The target is a DUF3791 domain-containing protein from Prevotellaceae, and its designed partner is a 77-residue minibinder.

Target sequence: MFSVKDIAEYIVALIAAFANYYQMTEVEAYRYLSSHGAIKVAHDFYDVMHTQSFDDMVQSMASYCRRNGGSL

Starting binder sequence: SPTPQERIADAVQFQLVAIEMHQDGVIDVDDFVDLYNKHRREILRLIREHGQPSEEVQQAIADAKALFEETVRRARQ

Computed backbone of the complex, before any changes:
């Protein structure tokens, strides 16, 4: 079973991977992901997402954001 | 590889992310405090091992600390 701490640590790691991929600061990445609903998706779908590679999940988060008004 | 100053700046970025995640309701105050302190310990270790970072990064550390203290104060009222 997954604790709230496990989900929080996963979200931070996902933000770091996203920031690295798109060459931005972690704060910029958080604000972009949060503003397009991706942080809520990561929280709500943690069970599935954490079993996937960070590269795949970065691409999935970017795709989700594009469907929700994001430019990346 | 990142320099010690870049690593300190990154740790401050993670502190700011933790503050914003708490403000947005993504994590509770206990998880927020834990994440902030994790990166504070890393910052202190890097300063101890490699010396003080630039004045810009020192100011970023101080600003994140002030935000942390205000955030904790409000969360525990």
């Amino acid at each position: 079973m997954f604790s709230v701490k496990d989900i929080a640590e996963y979200i931070v790691a996902l933000i770091a991977a996203f920031a690295n991929y798109y060459q931005m600061t972690e704060v910029e990445a958080y604000r972009y992901l949060s503003s397009h609903g991706a942080i809520k998706v990561a929280h709500d779908f943690y069970d599935v997402m954490h079993t996937q590679s960070f590269d795949d999940m970065v691409q999935s988060m970017a795709s989700y954001c594009r469907r929700n008004g994001g430019s990346l | 590889s990142p320099t010690p100053q870049e690593r300190i700046a990154d740790a401050v970025q993670f502190q700011l992310v933790a503050i914003e995640m708490h403000q947005d309701g993504v994590i509770d105050v206990d998880d927020f405090v834990d994440l902030y302190n994790k990166h504070r310990r890393e910052i202190l270790r890097l300063i101890r091992e490699h010396g003080q970072p630039s004045e810009e990064v020192q100011q970023a550390i101080a600003d994140a600390k002030a935000l942390f203290e205000e955030t904790v104060r409000r969360a525990r009222q």

The site on the target is almost entirely helical. It offers nonpolar surface at Val4, Ala8, Ile11, Val12, Ile15, Ala16, Val27 and Ile39, an aromatic ring at Tyr30, and polar or charged groups at Lys5, Glu9, Thr25, Glu26, Arg31 and Ser34. The binder meets it mainly with its first helix.

Every structure here is predicted, and every binding outcome is inferred from those models rather than measured. Each trial mutates the incumbent, the best binder so far.

Trial 1. Binder Glu20 lies against target Tyr30 and forms a salt bridge with Arg31, while binder Leu35 touches target Val12. What does Glu20Phe/Leu35Tyr do?

Prediction: The variant is expected to bind more weakly, and the model cannot place it reliably. Losing the salt bridge may contribute, but the two mutations are not separated here.

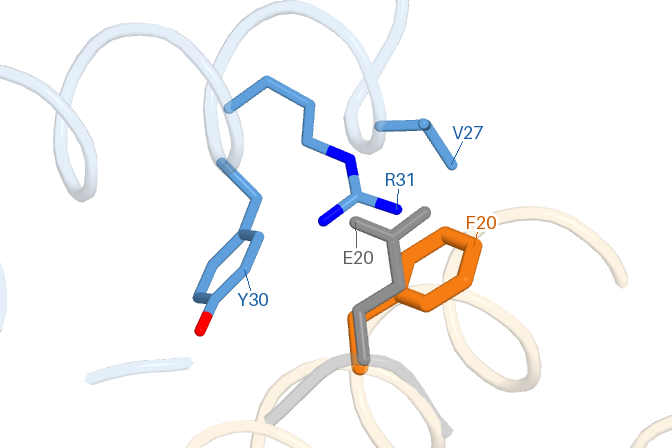
Glu20Phe beside target Val27, Tyr30 and Arg31, with the old side chain gray, the new one orange and target residues blue. In every panel, a dashed line is a polar contact in that particular model; the description keeps to bonds found in a majority of the models.

Trial 2. Binder Val17 nestles among target Glu26, Val27 and Tyr30, while binder Asp31 only grazes target Val4 and Lys5. How does Val17Lys/Asp31Leu fare?

Prediction: Much weaker binding is predicted, with no dependable arrangement of the complex. Burying lysine's charge in a packed position is the likelier cost, though either mutation could matter.

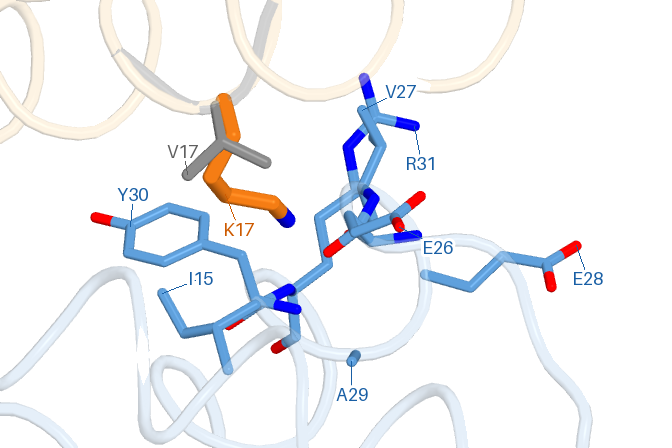
Val17Lys overlaid on the incumbent's pose, with target Ile15 and Glu26 through Arg31.

Trial 3. What if Val17Phe alone puts an aromatic ring against target Glu26, Val27 and Tyr30?

Prediction: This design is predicted to bind much more weakly, and its placement is uncertain. Phenylalanine is nonpolar like valine, so its size or shape is probably the difficulty.

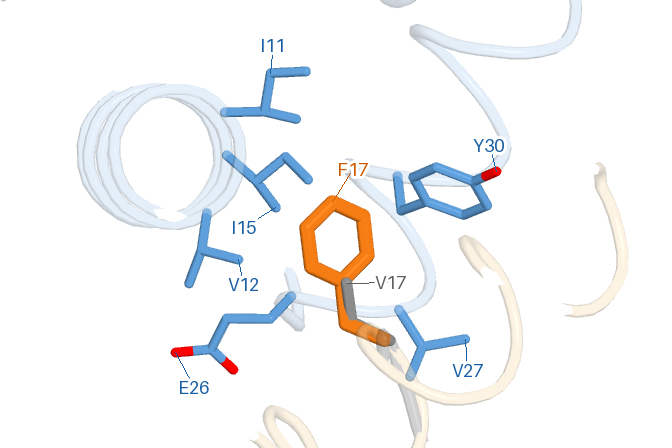
Val17Phe overlaid on the incumbent's pose, with target Ile15, Glu26, Val27 and Tyr30.

Trial 4. Binder Phe14 covers target Val12, Ala16 and Glu26, and binder Leu35 reaches the same Val12 from the second helix. What follows from Phe14Gln/Leu35Phe?

Prediction: The double mutant is modelled as binding much more weakly, without a trustworthy pose. Polar glutamine may cover the nonpolar patch poorly, or the new ring may crowd it.

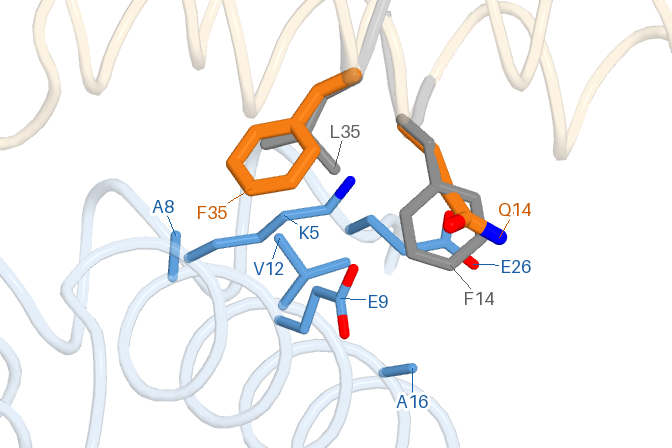
Phe14Gln/Leu35Phe overlaid on the incumbent's pose, with target Glu9, Val12, Ala16 and Glu26.

Trial 5. Glu20Ile puts a branched hydrocarbon where the binder's glutamate meets target Tyr30 and Arg31. How does it compare?

Prediction: Computed binding is much weaker, and no reliable complex emerges. Isoleucine could in principle rest on a tyrosine ring, but it cannot pair with arginine, which suggests that the charge matters.

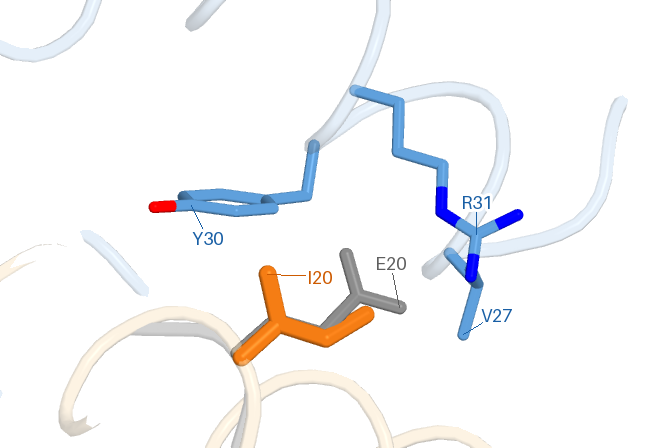
Glu20Ile overlaid on the incumbent's pose, with target Val27, Tyr30 and Arg31.

Trial 6. Asp10, in the binder's first helix, sits close to another acidic residue, target Glu26. What is the effect of Asp10Ser?

Prediction: The variant is predicted to bind more tightly and becomes the incumbent. Its Ser10 hydrogen-bonds to target Glu26. The gain plausibly comes from replacing repulsion between two negative charges with a small, neutral hydrogen-bond donor.

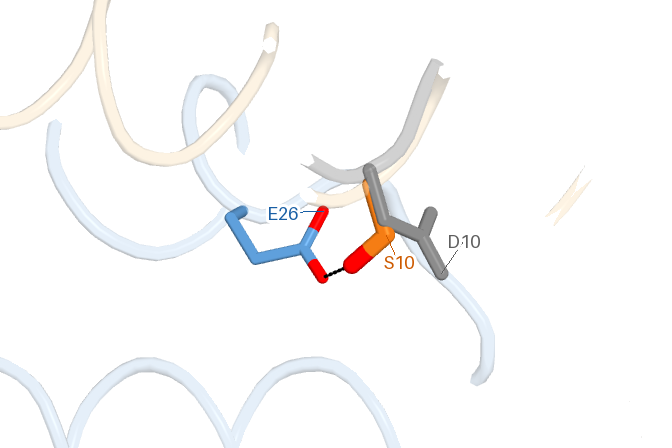
Asp10Ser beside target Glu26.

Trial 7. Binder Gln13 lies along target Glu26 and Val27, hydrogen-bonding to Thr25 and the Val27 backbone. What happens with Gln13Arg?

Prediction: Binding is expected to be much weaker, and the new contacts cannot be read with confidence. Glutamine's amide both donates and accepts hydrogen bonds. Arginine's longer side chain only donates, so it probably cannot reproduce the arrangement.

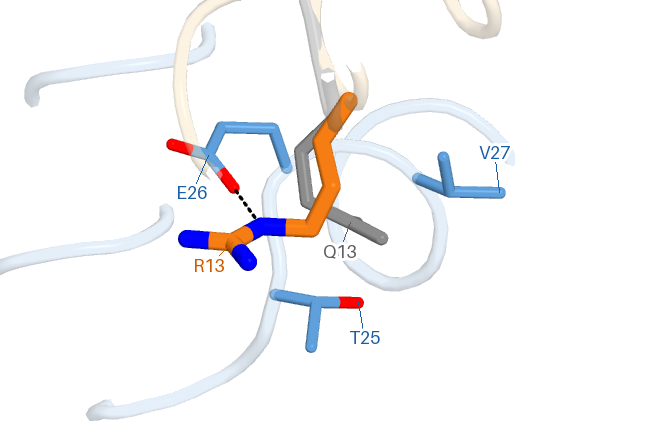
Gln13Arg beside target Thr25, Glu26 and Val27.

Trial 8. Val17Leu adds one carbon to the binder side chain facing target Glu26, Val27 and Tyr30. Where does that leave the design?

Prediction: It is predicted to bind much more weakly, with no settled pose. Leucine is longer than valine and branches farther from the backbone. Together with the lysine and phenylalanine variants, this points to a closely fitted space.

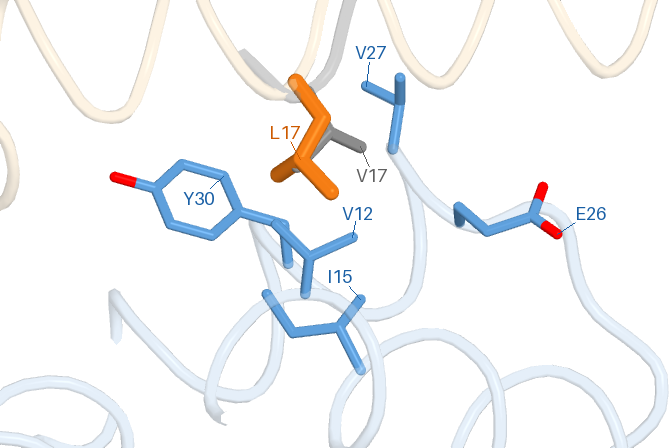
Val17Leu among target Val12, Ile15, Glu26, Val27 and Tyr30.

Trial 9. In the incumbent, Met21 rests against target Ile11 and Tyr30, and binder Asp24 hydrogen-bonds to that tyrosine. What comes of Met21Phe/Asp24Pro?

Prediction: The pair gives much weaker predicted binding and an uncertain complex. A rigid ring may not fit where flexible methionine does, while proline gives up the hydrogen bond and may distort the end of the helix. Their shares of the loss are unknown.

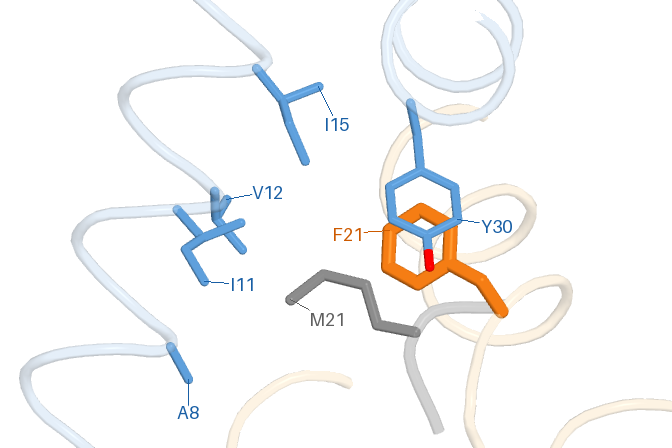
Met21Phe overlaid on the incumbent's pose, with target Ala8, Ile11, Val12, Ile15 and Tyr30.

Trial 10. Phe14Leu exchanges the binder's ring over target Val12, Ala16 and Glu26 for a smaller aliphatic group. How does binding respond?

Prediction: The design is predicted to bind much more tightly, so Leu14 joins Ser10 in the incumbent. Leucine still touches target Val12 and Glu26, though no longer Ala16. Binder Val17 now reaches target Ile15, and binder Leu35 reaches target Glu9. Less bulk, still nonpolar, may let the neighboring side chains seat better.

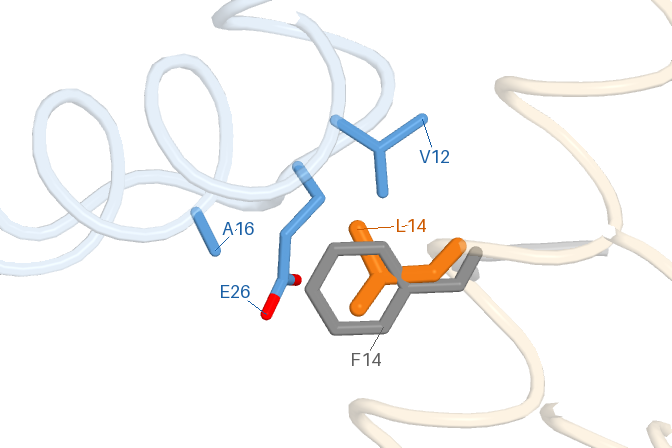
Phe14Leu beside target Val12, Ala16 and Glu26.

Trial 11. Binder Met21 now spans target Ile11, Val12 and Tyr30. What does Met21Ile change?

Prediction: Modelled binding becomes much weaker. Isoleucine keeps only the contact with target Tyr30, and binder Leu14 parts from target Val12. Methionine's long, unbranched chain seems to reach across the site in a way that shorter, branched isoleucine cannot.

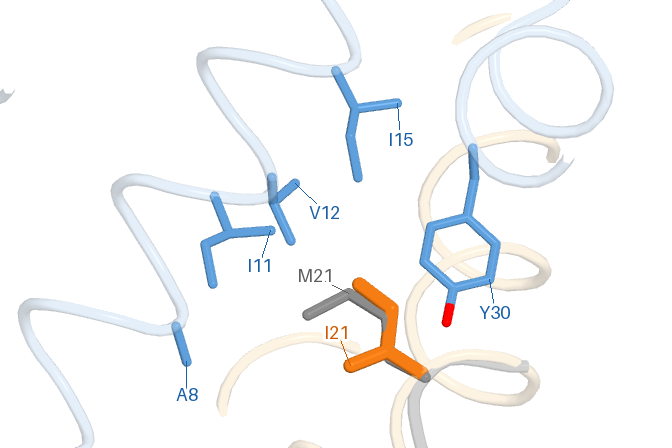
Met21Ile with target Ala8, Ile11, Val12, Ile15 and Tyr30.

Trial 12. Binder Leu35 leans on target Glu9 and Val12. How does Leu35Tyr perform on its own?

Prediction: It is expected to bind much more weakly. Tyrosine merely brushes target Val12, while binder Leu14 and Val17 lose their contacts with target Val12 and Ile15, respectively. The larger side chain may disturb how the first helix sits.

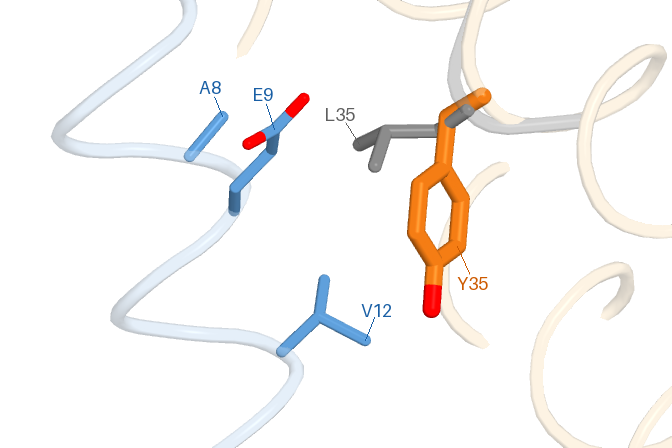
Leu35Tyr with target Ala8, Glu9 and Val12.

Trial 13. Glu20Asp keeps the charge but shortens the binder side chain that meets target Tyr30 and Arg31. What is the result?

Prediction: The variant is predicted to bind much more weakly. Aspartate retains both the packing against target Tyr30 and the salt bridge with Arg31, so the contacts do not explain the loss. A shorter reach might strain their geometry.

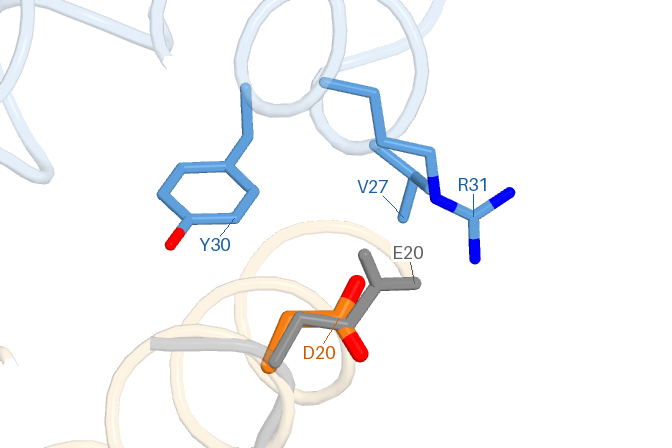
Glu20Asp beside target Val27, Tyr30 and Arg31.

Trial 14. Binder Asp24 hydrogen-bonds to target Tyr30 from the end of the first helix. What does Asp24Met bring?

Prediction: Much weaker binding is computed, and the binder has no well-defined position. Methionine is a poor hydrogen-bond acceptor compared with aspartate, so the tyrosine probably loses a useful partner, as it would with proline.

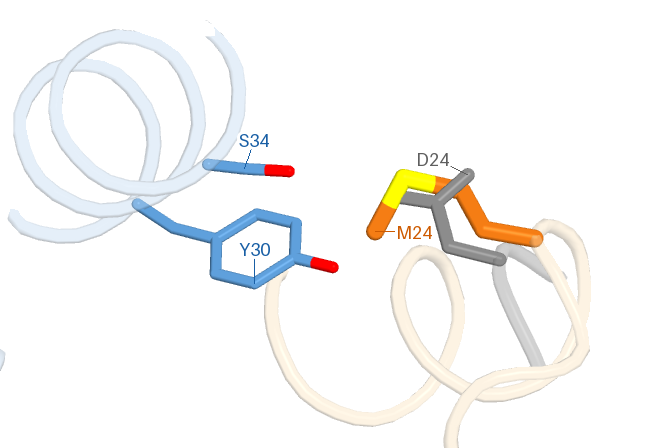
Asp24Met overlaid on the incumbent's pose, with target Tyr30 and Ser34.

Trial 15. Leu44, in the binder's second helix, makes no consistent contact with the target. How does Leu44Gln turn out?

Prediction: The variant is predicted to bind about as tightly as the incumbent, which stays in place. Glutamine does not engage the target either, which likely explains the tolerance.

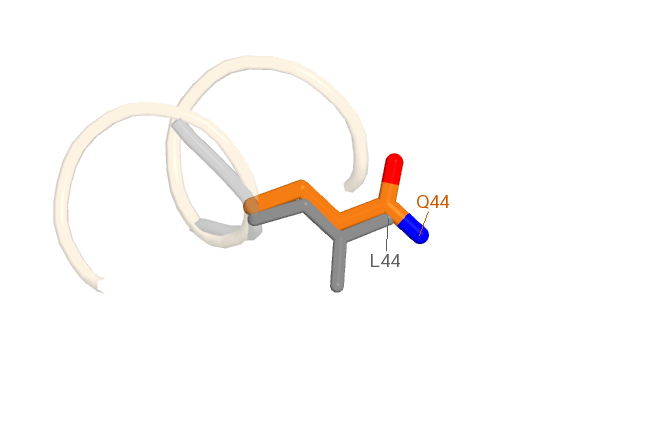
Leu44Gln, with no target residue near enough to be drawn.

Trial 16. Binder Gln13 packs along target Thr25, Glu26 and Val27, hydrogen-bonding there, while binder Met21 contacts target Ile11, Val12 and Tyr30. What happens with Gln13Tyr/Met21Trp?

Prediction: This combination is expected to bind much more weakly and cannot be positioned with confidence. Tyrosine lacks glutamine's amide, and tryptophan may be too bulky for methionine's place. Either could account for the loss.

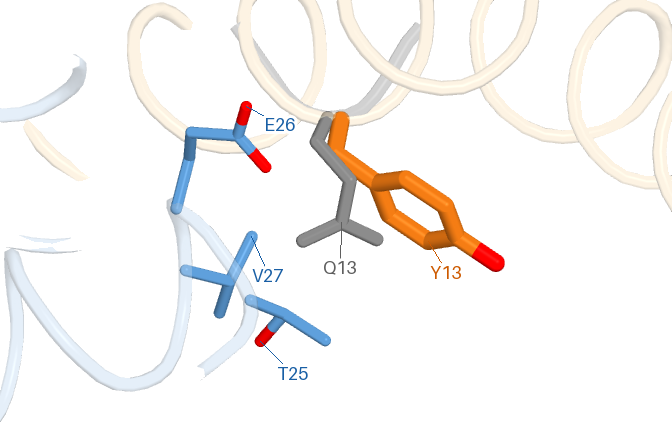
Gln13Tyr overlaid on the incumbent's pose, with target Thr25, Glu26 and Val27.

Trial 17. Asp28, in the binder's loop, has no regular partner on the target, while binder Asp31 rests against target Lys5. What does Asp28Pro/Asp31Val do?

Prediction: The design is predicted to bind more tightly, and both mutations enter the incumbent. Its Pro28 touches target Val4, and its Val31 meets target Val4 and Lys5, although binder Leu35 leaves target Glu9 and Val12. New nonpolar packing may drive the gain, and proline may stiffen the loop, but neither mutation can be credited alone.

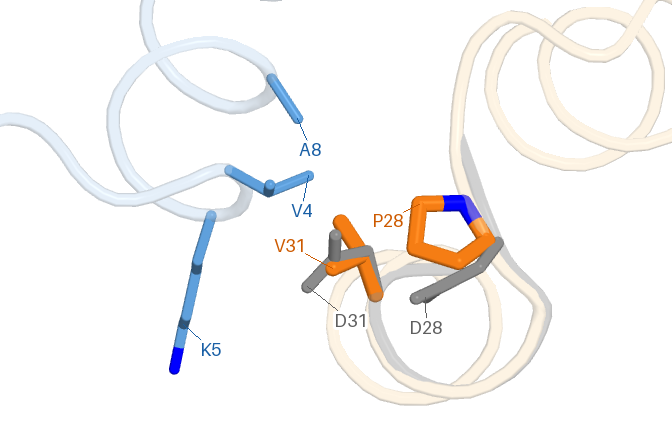
Asp28Pro/Asp31Val with target Val4, Lys5 and Ala8.

The best design overall carries Asp10Ser/Phe14Leu/Asp28Pro/Asp31Val and is predicted to bind much more tightly than the start.

Final binder sequence: SPTPQERIASAVQLQLVAIEMHQDGVIPVDVFVDLYNKHRREILRLIREHGQPSEEVQQAIADAKALFEETVRRARQ

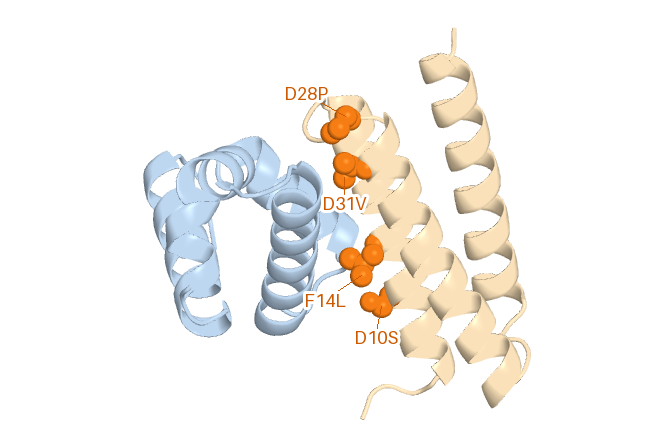
The whole final complex, with the target pale blue, the binder pale orange and side chains that differ from the start as orange spheres.

The predictions favor a binder whose first helix presents nonpolar side chains of closely matched size: leucine rather than phenylalanine at 14, compact valine at 17 against target Ile15, Val27 and Tyr30, and flexible methionine at 21 reaching target Ile11 and Val12. Around these they favor specific polar partners: binder Ser10 for target Glu26, binder Gln13 for target Thr25 and the Val27 backbone, binder Glu20 for target Arg31, and binder Asp24 for target Tyr30. At the edge, they favor binder Pro28 and Val31 together over target Val4.

On the binder, the models argue against a negative charge at 10, replacing the amide at 13, enlarging 17, branching or rings at 21, and aromatic bulk at 35. They also argue against shortening the acid at 20, or trading the acids at 20 and 24 for nonpolar side chains.